A tryptophan near the start of the target chain is the landmark of this site: a broad, flat aromatic surface beside a greasy helix, with a sheet of mostly oily strands close by. The target is a ZPR1 zinc finger domain-containing protein from Thermoplasmata, and the binder is an 86-residue helical minibinder. Every structure and outcome here is a model's prediction, and experiments could show something different.

Target: MLKQEEIDILKSIWKKDAENFMTCPKCGSSLTIVQLGPRVKPGVDRILYETVVECSRCSFNIKTSSFTVYGAVKDFDDETIEIASWSSTGSREVYTFNHHLDKNLLKELKSSGELVEFLIVNGYAIVVIG

Starting binder: ESEEEKKLKRIKRILKKVLKELNKQKKKNPEAIELIYIVKKLLRAVYFALFFGSLAFFFIFFPRFGSPSKKEFKKLIKYIQKYLLE

The predicted pose of the binder on its target:
Amino acid sequence: MLKQEEIDILKSIWKKDAENFMTCPKCGSSLTIVQLGPRVKPGVDRILYETVVECSRCSFNIKTSSFTVYGAVKDFDDETIEIASWSSTGSREVYTFNHHLDKNLLKELKSSGELVEFLIVNGYAIVVIG
Amino acid sequence: ESEEEKKLKRIKRILKKVLKELNKQKKKNPEAIELIYIVKKLLRAVYFALFFGSLAFFFIFFPRFGSPSKKEFKKLIKYIQKYLLE
């Protein structure tokens, strides 16, 4: 059960005005978003979406690279996940990523062998899309 | 560890607590199943923000990663206030 204070903290994530989140956290200047085109990464049969966010004034930047992996959970621990999937040539391959996924969800997926789609961002499996 | 990172970690702990409570209710209340997906969307955005160390990036990249709508978020908060408040 939750206390009212915890509910109020959750409400704080949805601010009415998001303008302060469009500024550089280091110097307060404007951020520029540059979307890079898709590319193919060796060993991964996926199109990568790369996005660069740069400060207009200082050296602050963020680079992201994302793709999806379709497969079953082979094994996992608190830090890593092994996904049984397929290479670009169609052979079965096991891929290992760091992750931020729920342990109970991973236990269920490992037990069932269900094929699901994982979102990978900068080498981390962070979401099961479905 | 910055103050933003501390806040993000607290939000993560609270969202995981909500997810645990919703999982207990999913057998009896089908509405909880939809809300589990909403909480997972929020956790995804929090994990993304923690990865970059700034709450600002939650809102910059959030629409790209399937963030919940304002309507979905309000629905979640109403449910928490009605059924999960101590």
């Amino acid at each position: 059960m939750l206390k009212q204070e915890e509910i109020d903290i959750l409400k704080s994530i949805w601010k009415k005005d998001a303008e302060n989140f469009m500024t550089c956290p280091k110097c307060g200047s404007s951020l520029t978003i540059v979307q890079l085109g898709p590319r193919v990464k060796p060993g991964v049969d996926r199109i990568l979406y790369e996005t660069v966010v740069e400060c207009s004034r200082c050296s602050f930047n963020i680079k992201t690279s994302s793709f999806t992996v379709y497969g079953a959970v082979k094994d996992f621990d608190d830090e890593t996940i092994e996904i049984a999937s397929w290479s670009s040539t169609g052979s079965r391959e096991v891929y290992t990523f760091n992750h931020h996924l729920d342990k109970n969800l991973l236990k269920e997926l490992k037990s069932s062998g269900e094929l699901v789609e994982f979102l990978i961002v900068n080498g981390y499996a962070i979401v099961v899309i479905g | 560890e910055s103050e933003e990172e501390k806040k993000l970690k607290r939000i993560k702990r609270i969202l995981k607590k909500v997810l645990k409570e919703l999982n207990k209710q999913k057998k009896k209340n089908p509405e909880a199943i939809e809300l589990i997906y909403i909480v997972k969307k929020l956790l995804r955005a929090v994990y993304f923000a923690l990865f970059f160390g700034s709450l600002a990036f939650f809102f910059i990249f959030f629409p790209r990663f399937g963030s919940p709508s304002k309507k979905e978020f309000k629905k979640l908060i109403k449910y928490i206030q009605k059924y999960l408040l101590e």

The landmark is the target's Trp14. In the starting design, the binder's Phe62, Lys70 and Phe73 lie against it. Each variant below changes the current lead, which is replaced only when a variant is predicted to bind better.

### Variant 1: Phe52Met + Phe57Leu

In the starting design, helix 2's Phe52 packs on the target's Ile62 and Thr64, and helix 3's Phe57 on its Phe60 and Ile62. If Phe52Met + Phe57Leu is made, the binder is predicted to bind the target about equally well, so the starting design remains the current lead. Met52 now only grazes the target's Val121 and Asn122, while Leu57 keeps Ile62. Both replacements are still oily, which may be why the loss of the rings is tolerated.

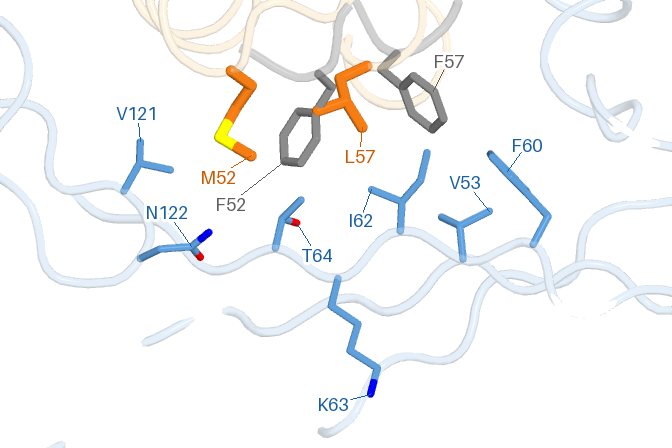
Phe57Leu and Phe52Met near the target's Ile62, Thr64 and Val121, with the old side chains gray, the new ones orange and the target's residues blue. Dashes in these pictures mark polar contacts in a single prediction; the description keeps to bonds found in a majority of the models.

### Variant 2: Ile14Trp + Leu84Met

Ile14, on helix 1, packs on the target's Glu6, Ile9 and Leu10. Leu84, on helix 4, pairs backbone to backbone with the target's Leu2. Ile14Trp + Leu84Met — predicted call: worse. The lead stays. The model gives no trustworthy placement for this variant, so new contacts can't be read. Tryptophan is much larger than isoleucine and may not fit the space against the target's helix.

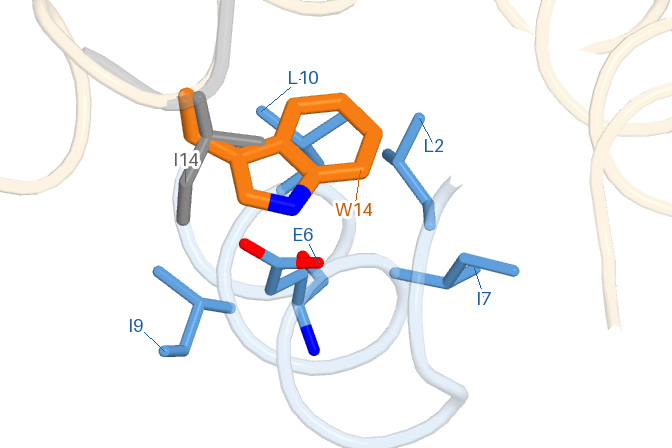
Ile14Trp, laid onto the earlier design's pose, near the target's Glu6, Ile9 and Leu10.

### Variant 3: Phe52Asn + Phe57Val + Phe73Asp

Phe52 and Phe57 sit over the target's Ile62 as before, and helix 4's Phe73 packs on its Lys11, Ile13 and Trp14. Predicted binding to the target under Phe52Asn + Phe57Val + Phe73Asp is impaired, and the lead is unchanged. Again the modelled pose is too uncertain to read. Three aromatic rings go at once, two of them replaced by polar or charged groups, a likely poor match for an oily surface.

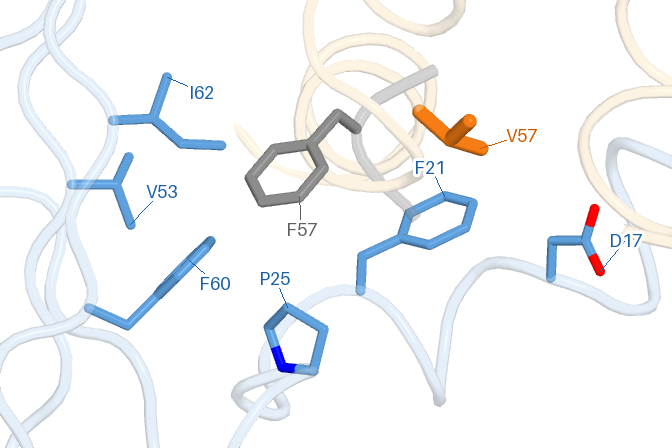
Phe57Val near the target's Val53, Phe60 and Ile62.

### Variant 4: Phe58Leu + Leu84Lys + Glu86Gln

Phe58, on helix 3, just grazes the target's Ile13. Leu84 and Glu86, at the binder's tail end, both pair through their backbones with the target's Leu2, and Glu86 also packs on Met1 and Leu2. Predicted affinity after Phe58Leu + Leu84Lys + Glu86Gln stands below that of the current lead, which is kept. With no dependable pose, the contacts can't say which change matters.

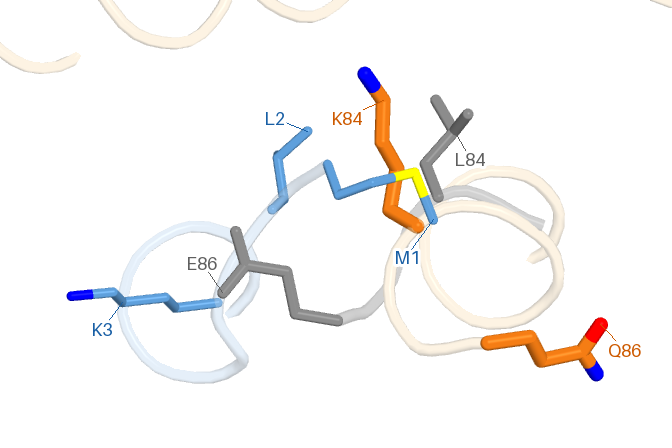
Leu84Lys and Glu86Gln, laid onto the earlier design's pose, near the target's Met1, Leu2 and Lys3.

### Variant 5: Lys17Pro + Leu42Glu + Tyr47Asp

Helix 1's Lys17 hydrogen-bonds to the backbone of the target's Met1 and forms a salt bridge with its Glu6. On helix 2, Leu42 lightly touches the target's Ile13 and Tyr47 packs on its His100. If Lys17Pro + Leu42Glu + Tyr47Asp is made, the binder is predicted to bind the target worse, and the lead holds. The pose is unreliable. Proline can't carry lysine's positive charge and tends to disrupt helices, a plausible part of the problem.

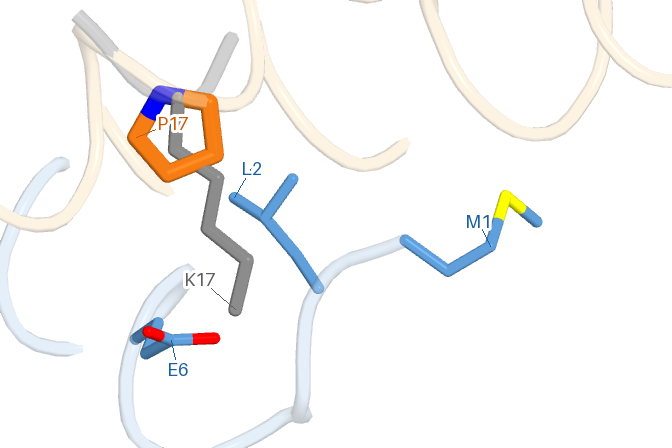
Lys17Pro, laid onto the earlier design's pose, near the target's Met1, Leu2 and Glu6.

### Variant 6: Lys17Arg + Phe59Tyr

Lys17 holds the target's Met1 and Glu6 as described, and helix 3's Phe59 packs on the target's Phe21. Lys17Arg + Phe59Tyr — predicted call: better. This variant becomes the current lead. Arg17 keeps both of lysine's polar contacts. Tyr59 stays on Phe21 and adds the target's Ile13 and Ala18, so the wider contact of a retained aromatic ring may help.

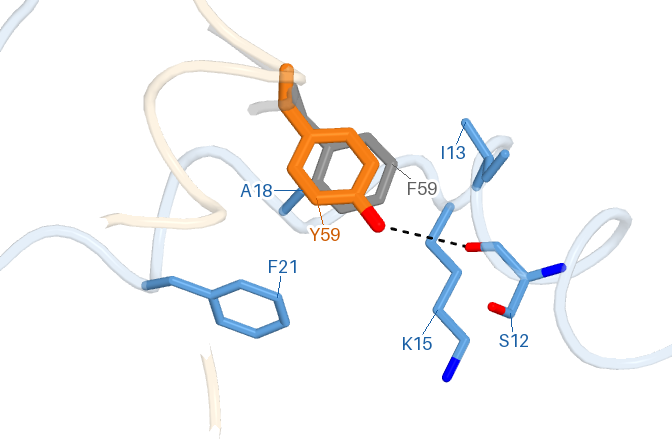
Phe59Tyr near the target's Ile13, Ala18 and Phe21.

### Variant 7: Phe65His + Glu86Gln

In the lead, helix 3's Phe65 packs on the target's Tyr49, and Glu86 retains its contacts with Met1 and Leu2. Predicted binding to the target under Phe65His + Glu86Gln is improved, and both changes are carried forward. His65 hydrogen-bonds to the target's Ser66, while Gln86 keeps the backbone pairing with Leu2. A polar side chain may suit the serine better than phenylalanine does.

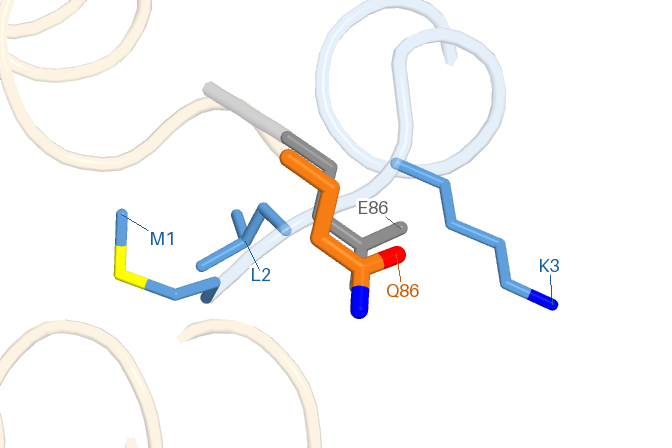
Glu86Gln near the target's Met1, Leu2 and Lys3.

### Variant 8: Phe51Tyr + Phe52Tyr + Gln86Asn

Helix 2's Phe51 packs on the target's His100, Val121, Asn122, Tyr124 and Ile126; Phe52 covers its Ile62, Thr64 and Val121. Gln86 sits by Met1 and Leu2. Predicted affinity after Phe51Tyr + Phe52Tyr + Gln86Asn stands far below that of the current lead, which stays. Tyr51 keeps only Val121 and Ile126. Tyr52 gains hydrogen bonds to Thr64 and Asn122, and Asn86 keeps its contacts. Adding polar hydroxyls to two largely oily contacts may cost more than those bonds return.

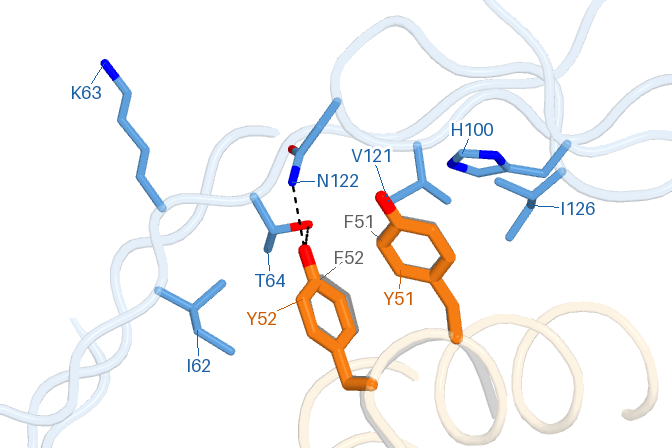
Phe52Tyr and Phe51Tyr near the target's Ile62, Thr64, Val121 and Ile126.

### Variant 9: Phe51Ile + Phe62Val

Phe51 has the same five target neighbors, and helix 3's Phe62 brushes the target's Trp14. If Phe51Ile + Phe62Val is made, the binder is predicted to bind the target far worse, so the lead is untouched. Ile51 loses His100 and Asn122, although Val62 packs on Trp14 and Phe21. Isoleucine is smaller than phenylalanine and may leave this broad patch underfilled.

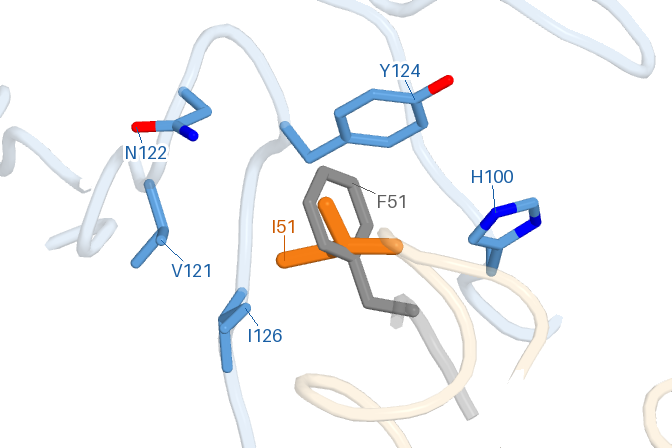
Phe51Ile near the target's His100, Val121, Asn122, Tyr124 and Ile126.

### Variant 10: Leu19Met + Phe57Ile

Helix 1's Leu19 has no steady target contact; Phe57 packs on the target's Ile62 and Thr64. Leu19Met + Phe57Ile — predicted call: far worse. The lead stays. Met19 still touches nothing steadily, and Ile57 keeps Ile62 but loses Thr64. The loss of the ring at 57 may contribute, though the contacts alone hardly explain so large a drop.

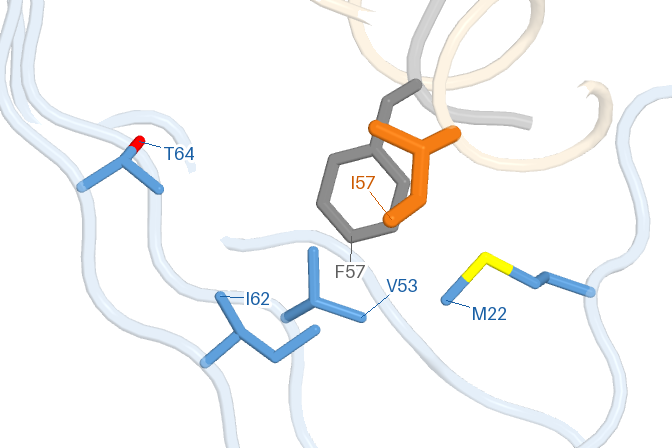
Phe57Ile near the target's Val53, Ile62 and Thr64.

### Variant 11: Arg10Lys + Ile60Val + Arg64Ile

Arg10, on helix 1, packs on the target's Ile9. On helix 3, Ile60 packs on its Met22, Ile33 and Val53, while Arg64 packs on Tyr49 and hydrogen-bonds to Thr51 and the backbone of Tyr49. Predicted binding to the target under Arg10Lys + Ile60Val + Arg64Ile is improved, making this the new lead. Lys10 and Val60 keep their contacts. Ile64 gives up the hydrogen bonds to pack on Ile33 and Thr51, and an oily side chain may suit that strand surface.

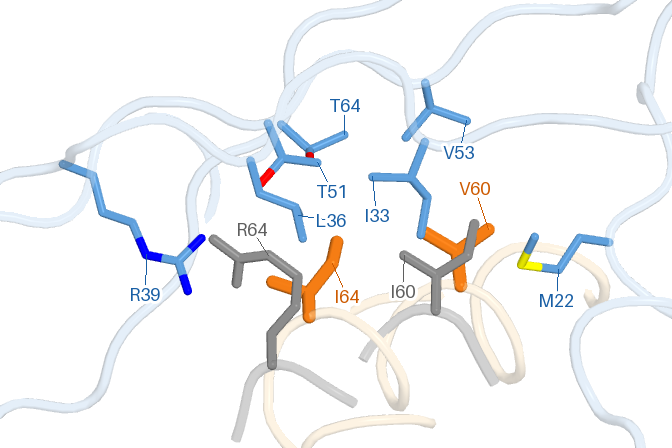
Arg64Ile and Ile60Val near the target's Met22, Ile33, Thr51 and Val53.

### Variant 12: Lys10Gln + Lys40Glu

Lys10 rests on the target's Ile9, and helix 2's Lys40 lies at the fringe of its Glu117. Predicted affinity after Lys10Gln + Lys40Glu stands below that of the current lead, which is retained. Gln10 still packs on Ile9. Glu40 drifts to a faint contact with Ile129 and Gly130, perhaps because two negative charges repel at Glu117.

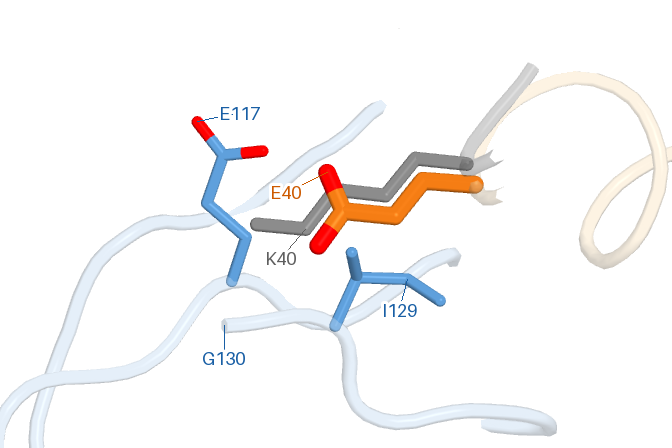
Lys40Glu near the target's Glu117, Ile129 and Gly130.

### Variant 13: Arg44Leu + Phe61Tyr

Helix 2's Arg44 packs on the target's Thr68 and forms a salt bridge with its Glu117. Phe61, on helix 3, skims its Ser66. If Arg44Leu + Phe61Tyr is made, the binder is predicted to bind the target about equally well, and the lead does not change. Leu44 packs on Leu119 and Val128 instead, while Tyr61 makes only slight contact with Leu119. The new oily contacts may offset the lost salt bridge.

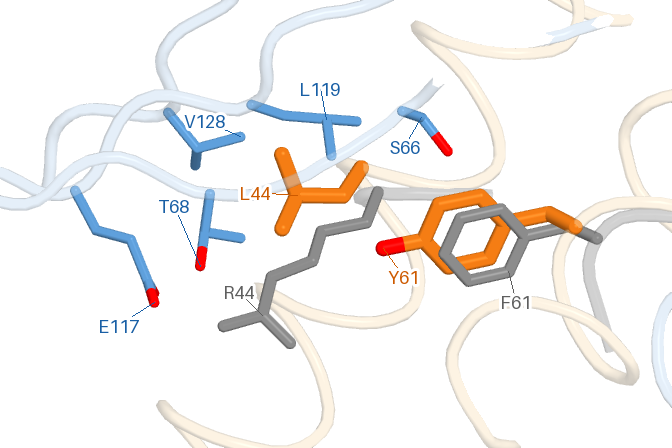
Arg44Leu and Phe61Tyr near the target's Ser66, Glu117, Leu119 and Val128.

### Variant 14: Phe61Tyr + Pro63Arg + Gln81Glu

Phe61 skims the target's Ser66, helix 3's Pro63 packs on its Ile33, and helix 4's Gln81 packs on its Ile7. Phe61Tyr + Pro63Arg + Gln81Glu — predicted call: better. All three changes enter the current lead. Tyr61 stays near Ser66, and Arg63 packs on Met22 as well as Ile33. Glu81 keeps Ile7 and adds a salt bridge with Lys11, an attraction of opposite charges that may help.

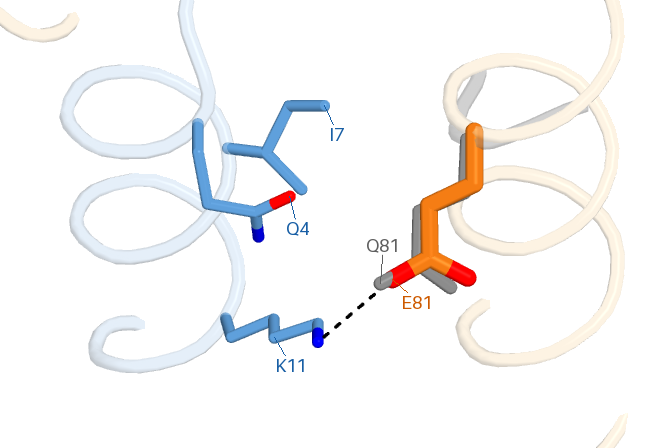
Gln81Glu near the target's Gln4, Ile7 and Lys11.

### Variant 15: Lys7Phe + Glu21Asn + Pro68Val

On helix 1, Lys7 brushes the target's Ser12 and Glu21 its Met1. In a loop, Pro68's backbone hydrogen-bonds to Trp14. Predicted binding to the target under Lys7Phe + Glu21Asn + Pro68Val is preserved, at about the level of the lead, which stays. Phe7 packs on Ile13, Asn21 still brushes Met1, and Val68 keeps the backbone bond. Elsewhere, Phe73 loses Ile13, so gains and losses may balance.

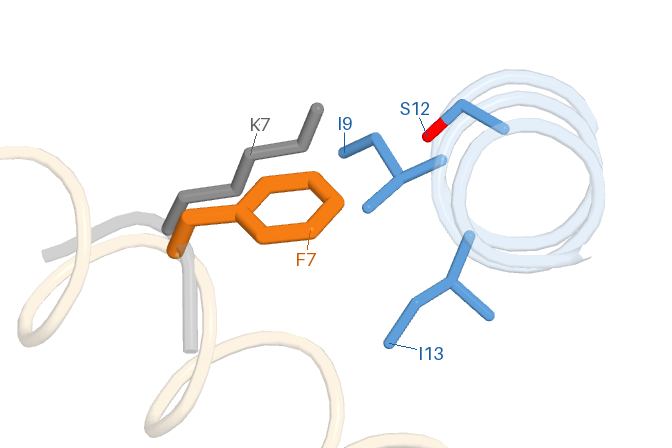
Lys7Phe near the target's Ile9, Ser12 and Ile13.

### Variant 16: Arg17Glu + Tyr47Ala + Phe58Leu

Arg17 holds the target's Met1 backbone and Glu6, Tyr47 packs on its Val127 and Ile129, and Phe58 on its Ile13. Predicted affinity after Arg17Glu + Tyr47Ala + Phe58Leu stands far below that of the current lead, which remains. None of the three new residues keeps a steady target contact. Glu17 probably repels the target's Glu6, and Ala47 is too small to replace the tyrosine ring.

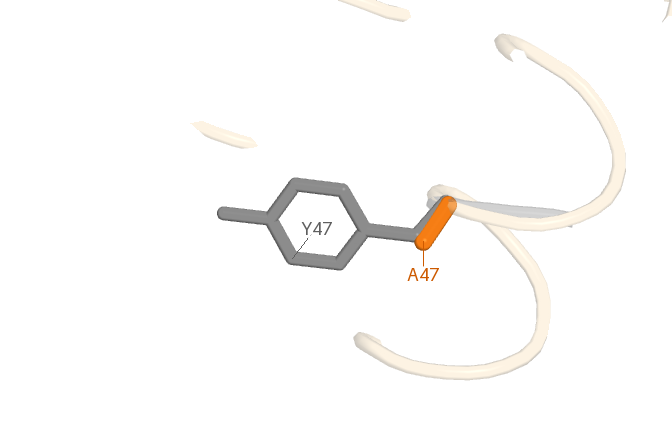
Tyr47Ala, with the old binder laid onto the new pose and no target residue close enough to be drawn.

### Variant 17: Val18Trp + Ala56Tyr

Helix 1's Val18 packs on the target's Leu2, and helix 3's Ala56 on its Met22 and Thr23. If Val18Trp + Ala56Tyr is made, the binder is predicted to bind the target worse, and the lead stands. Yet Trp18 reaches Leu2, Glu6, Ile7 and Leu10, and Tyr56 packs on Met22 and Pro25 and hydrogen-bonds to Thr23's backbone. Meanwhile Phe52 loses Ile62 and Thr64; the added bulk may disturb the fit there.

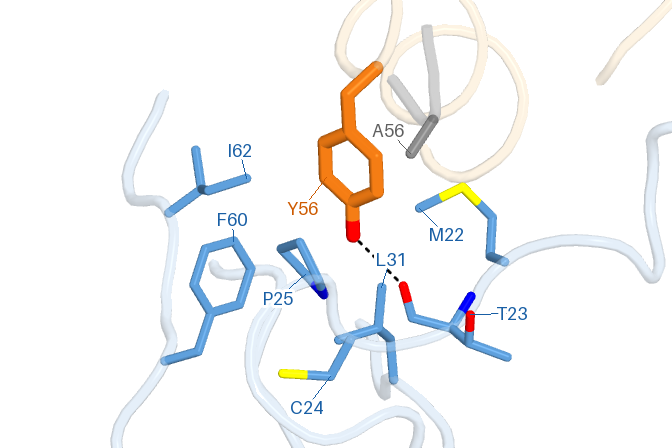
Ala56Tyr near the target's Met22, Thr23 and Pro25.

### Variant 18: Phe52Glu + Glu81Pro

Phe52 packs on the target's Ile62, Thr64 and Val121; Glu81 packs on its Ile7 and pairs with Lys11. Phe52Glu + Glu81Pro — predicted call: far worse. The lead is kept. Glu52 retains only a hydrogen bond to Thr64, and Pro81 merely grazes Ile7. A charged side chain is probably a poor substitute for a ring between Ile62 and Val121.

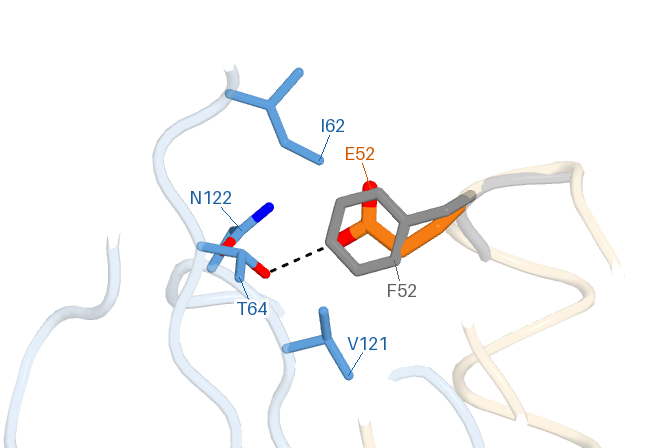
Phe52Glu near the target's Ile62, Thr64, Val121 and Asn122.

### Variant 19: Ala56Tyr + His65Thr

Ala56 packs on the target's Met22 and Thr23, and His65 hydrogen-bonds to its Ser66. Predicted binding to the target under Ala56Tyr + His65Thr is impaired, so the lead is unchanged. Tyr56 now packs on Phe21, Met22, Leu31 and Val53, while Thr65 trades Ser66 for Tyr49. Tyr59 also loses Phe21, perhaps because the larger residue at 56 crowds its neighbors.

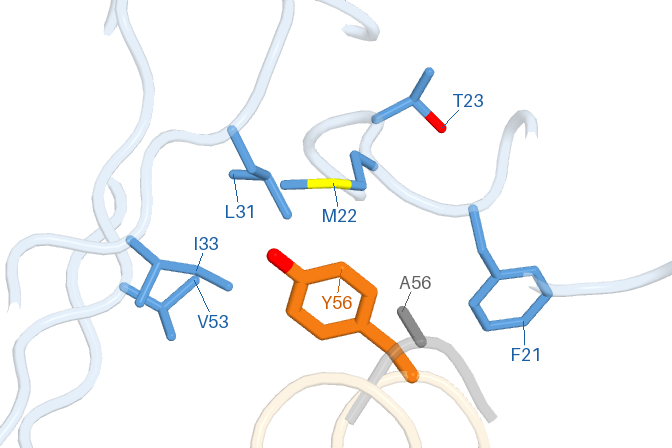
Ala56Tyr near the target's Phe21, Met22, Leu31 and Val53.

### The final design

The overall best is the lead set by variant 14, predicted to bind far better than the starting design. It combines the changes from variants 6, 7, 11 and 14.

Final binder: ESEEEKKLKKIKRILKRVLKELNKQKKKNPEAIELIYIVKKLLRAVYFALFFGSLAFFYVYFRIHGSPSKKEFKKLIKYIEKYLLQ

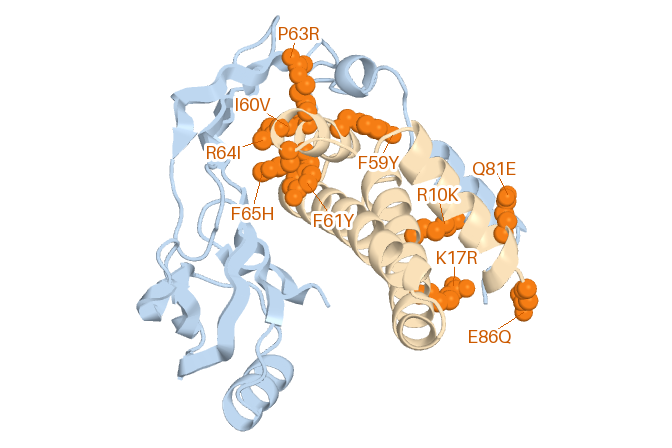
The whole final complex, with the target pale blue, the binder pale orange and the side chains that differ from the start shown as orange spheres.

### What this target wants from a binder

The predictions favor aromatic rings on helix 2 over the target's oily strands. Phenylalanine is the safest choice at 51 and 52: tyrosine at both, isoleucine at 51, and asparagine or glutamate at 52 all appear in weaker variants, though always alongside other changes. Methionine at 52 and leucine at 57 are tolerated together, while valine and isoleucine at 57 occur only in losing combinations. Tyrosine at 47 and phenylalanine at 73 also look worth keeping.

Charge should complement the target. A positive residue at 17 faces Glu6, and glutamate at 81 faces Lys11. Lysine at 40 looks preferable to glutamate near Glu117. At 44, arginine and leucine appear interchangeable, at least when leucine comes with tyrosine at 61.

Helix 3 favors a small residue at 56, since tyrosine there sits in two weaker variants. Tyrosine at 59, valine at 60, arginine at 63, isoleucine at 64 and histidine at 65 all arrived in improving combinations, so their separate worth is unproven.

What to avoid is polar or charged groups over the oily strands, proline or negative charge at 17, and extra bulk where the fit is already close. More contacts do not guarantee a better prediction, as the variants with tyrosine at 56 show.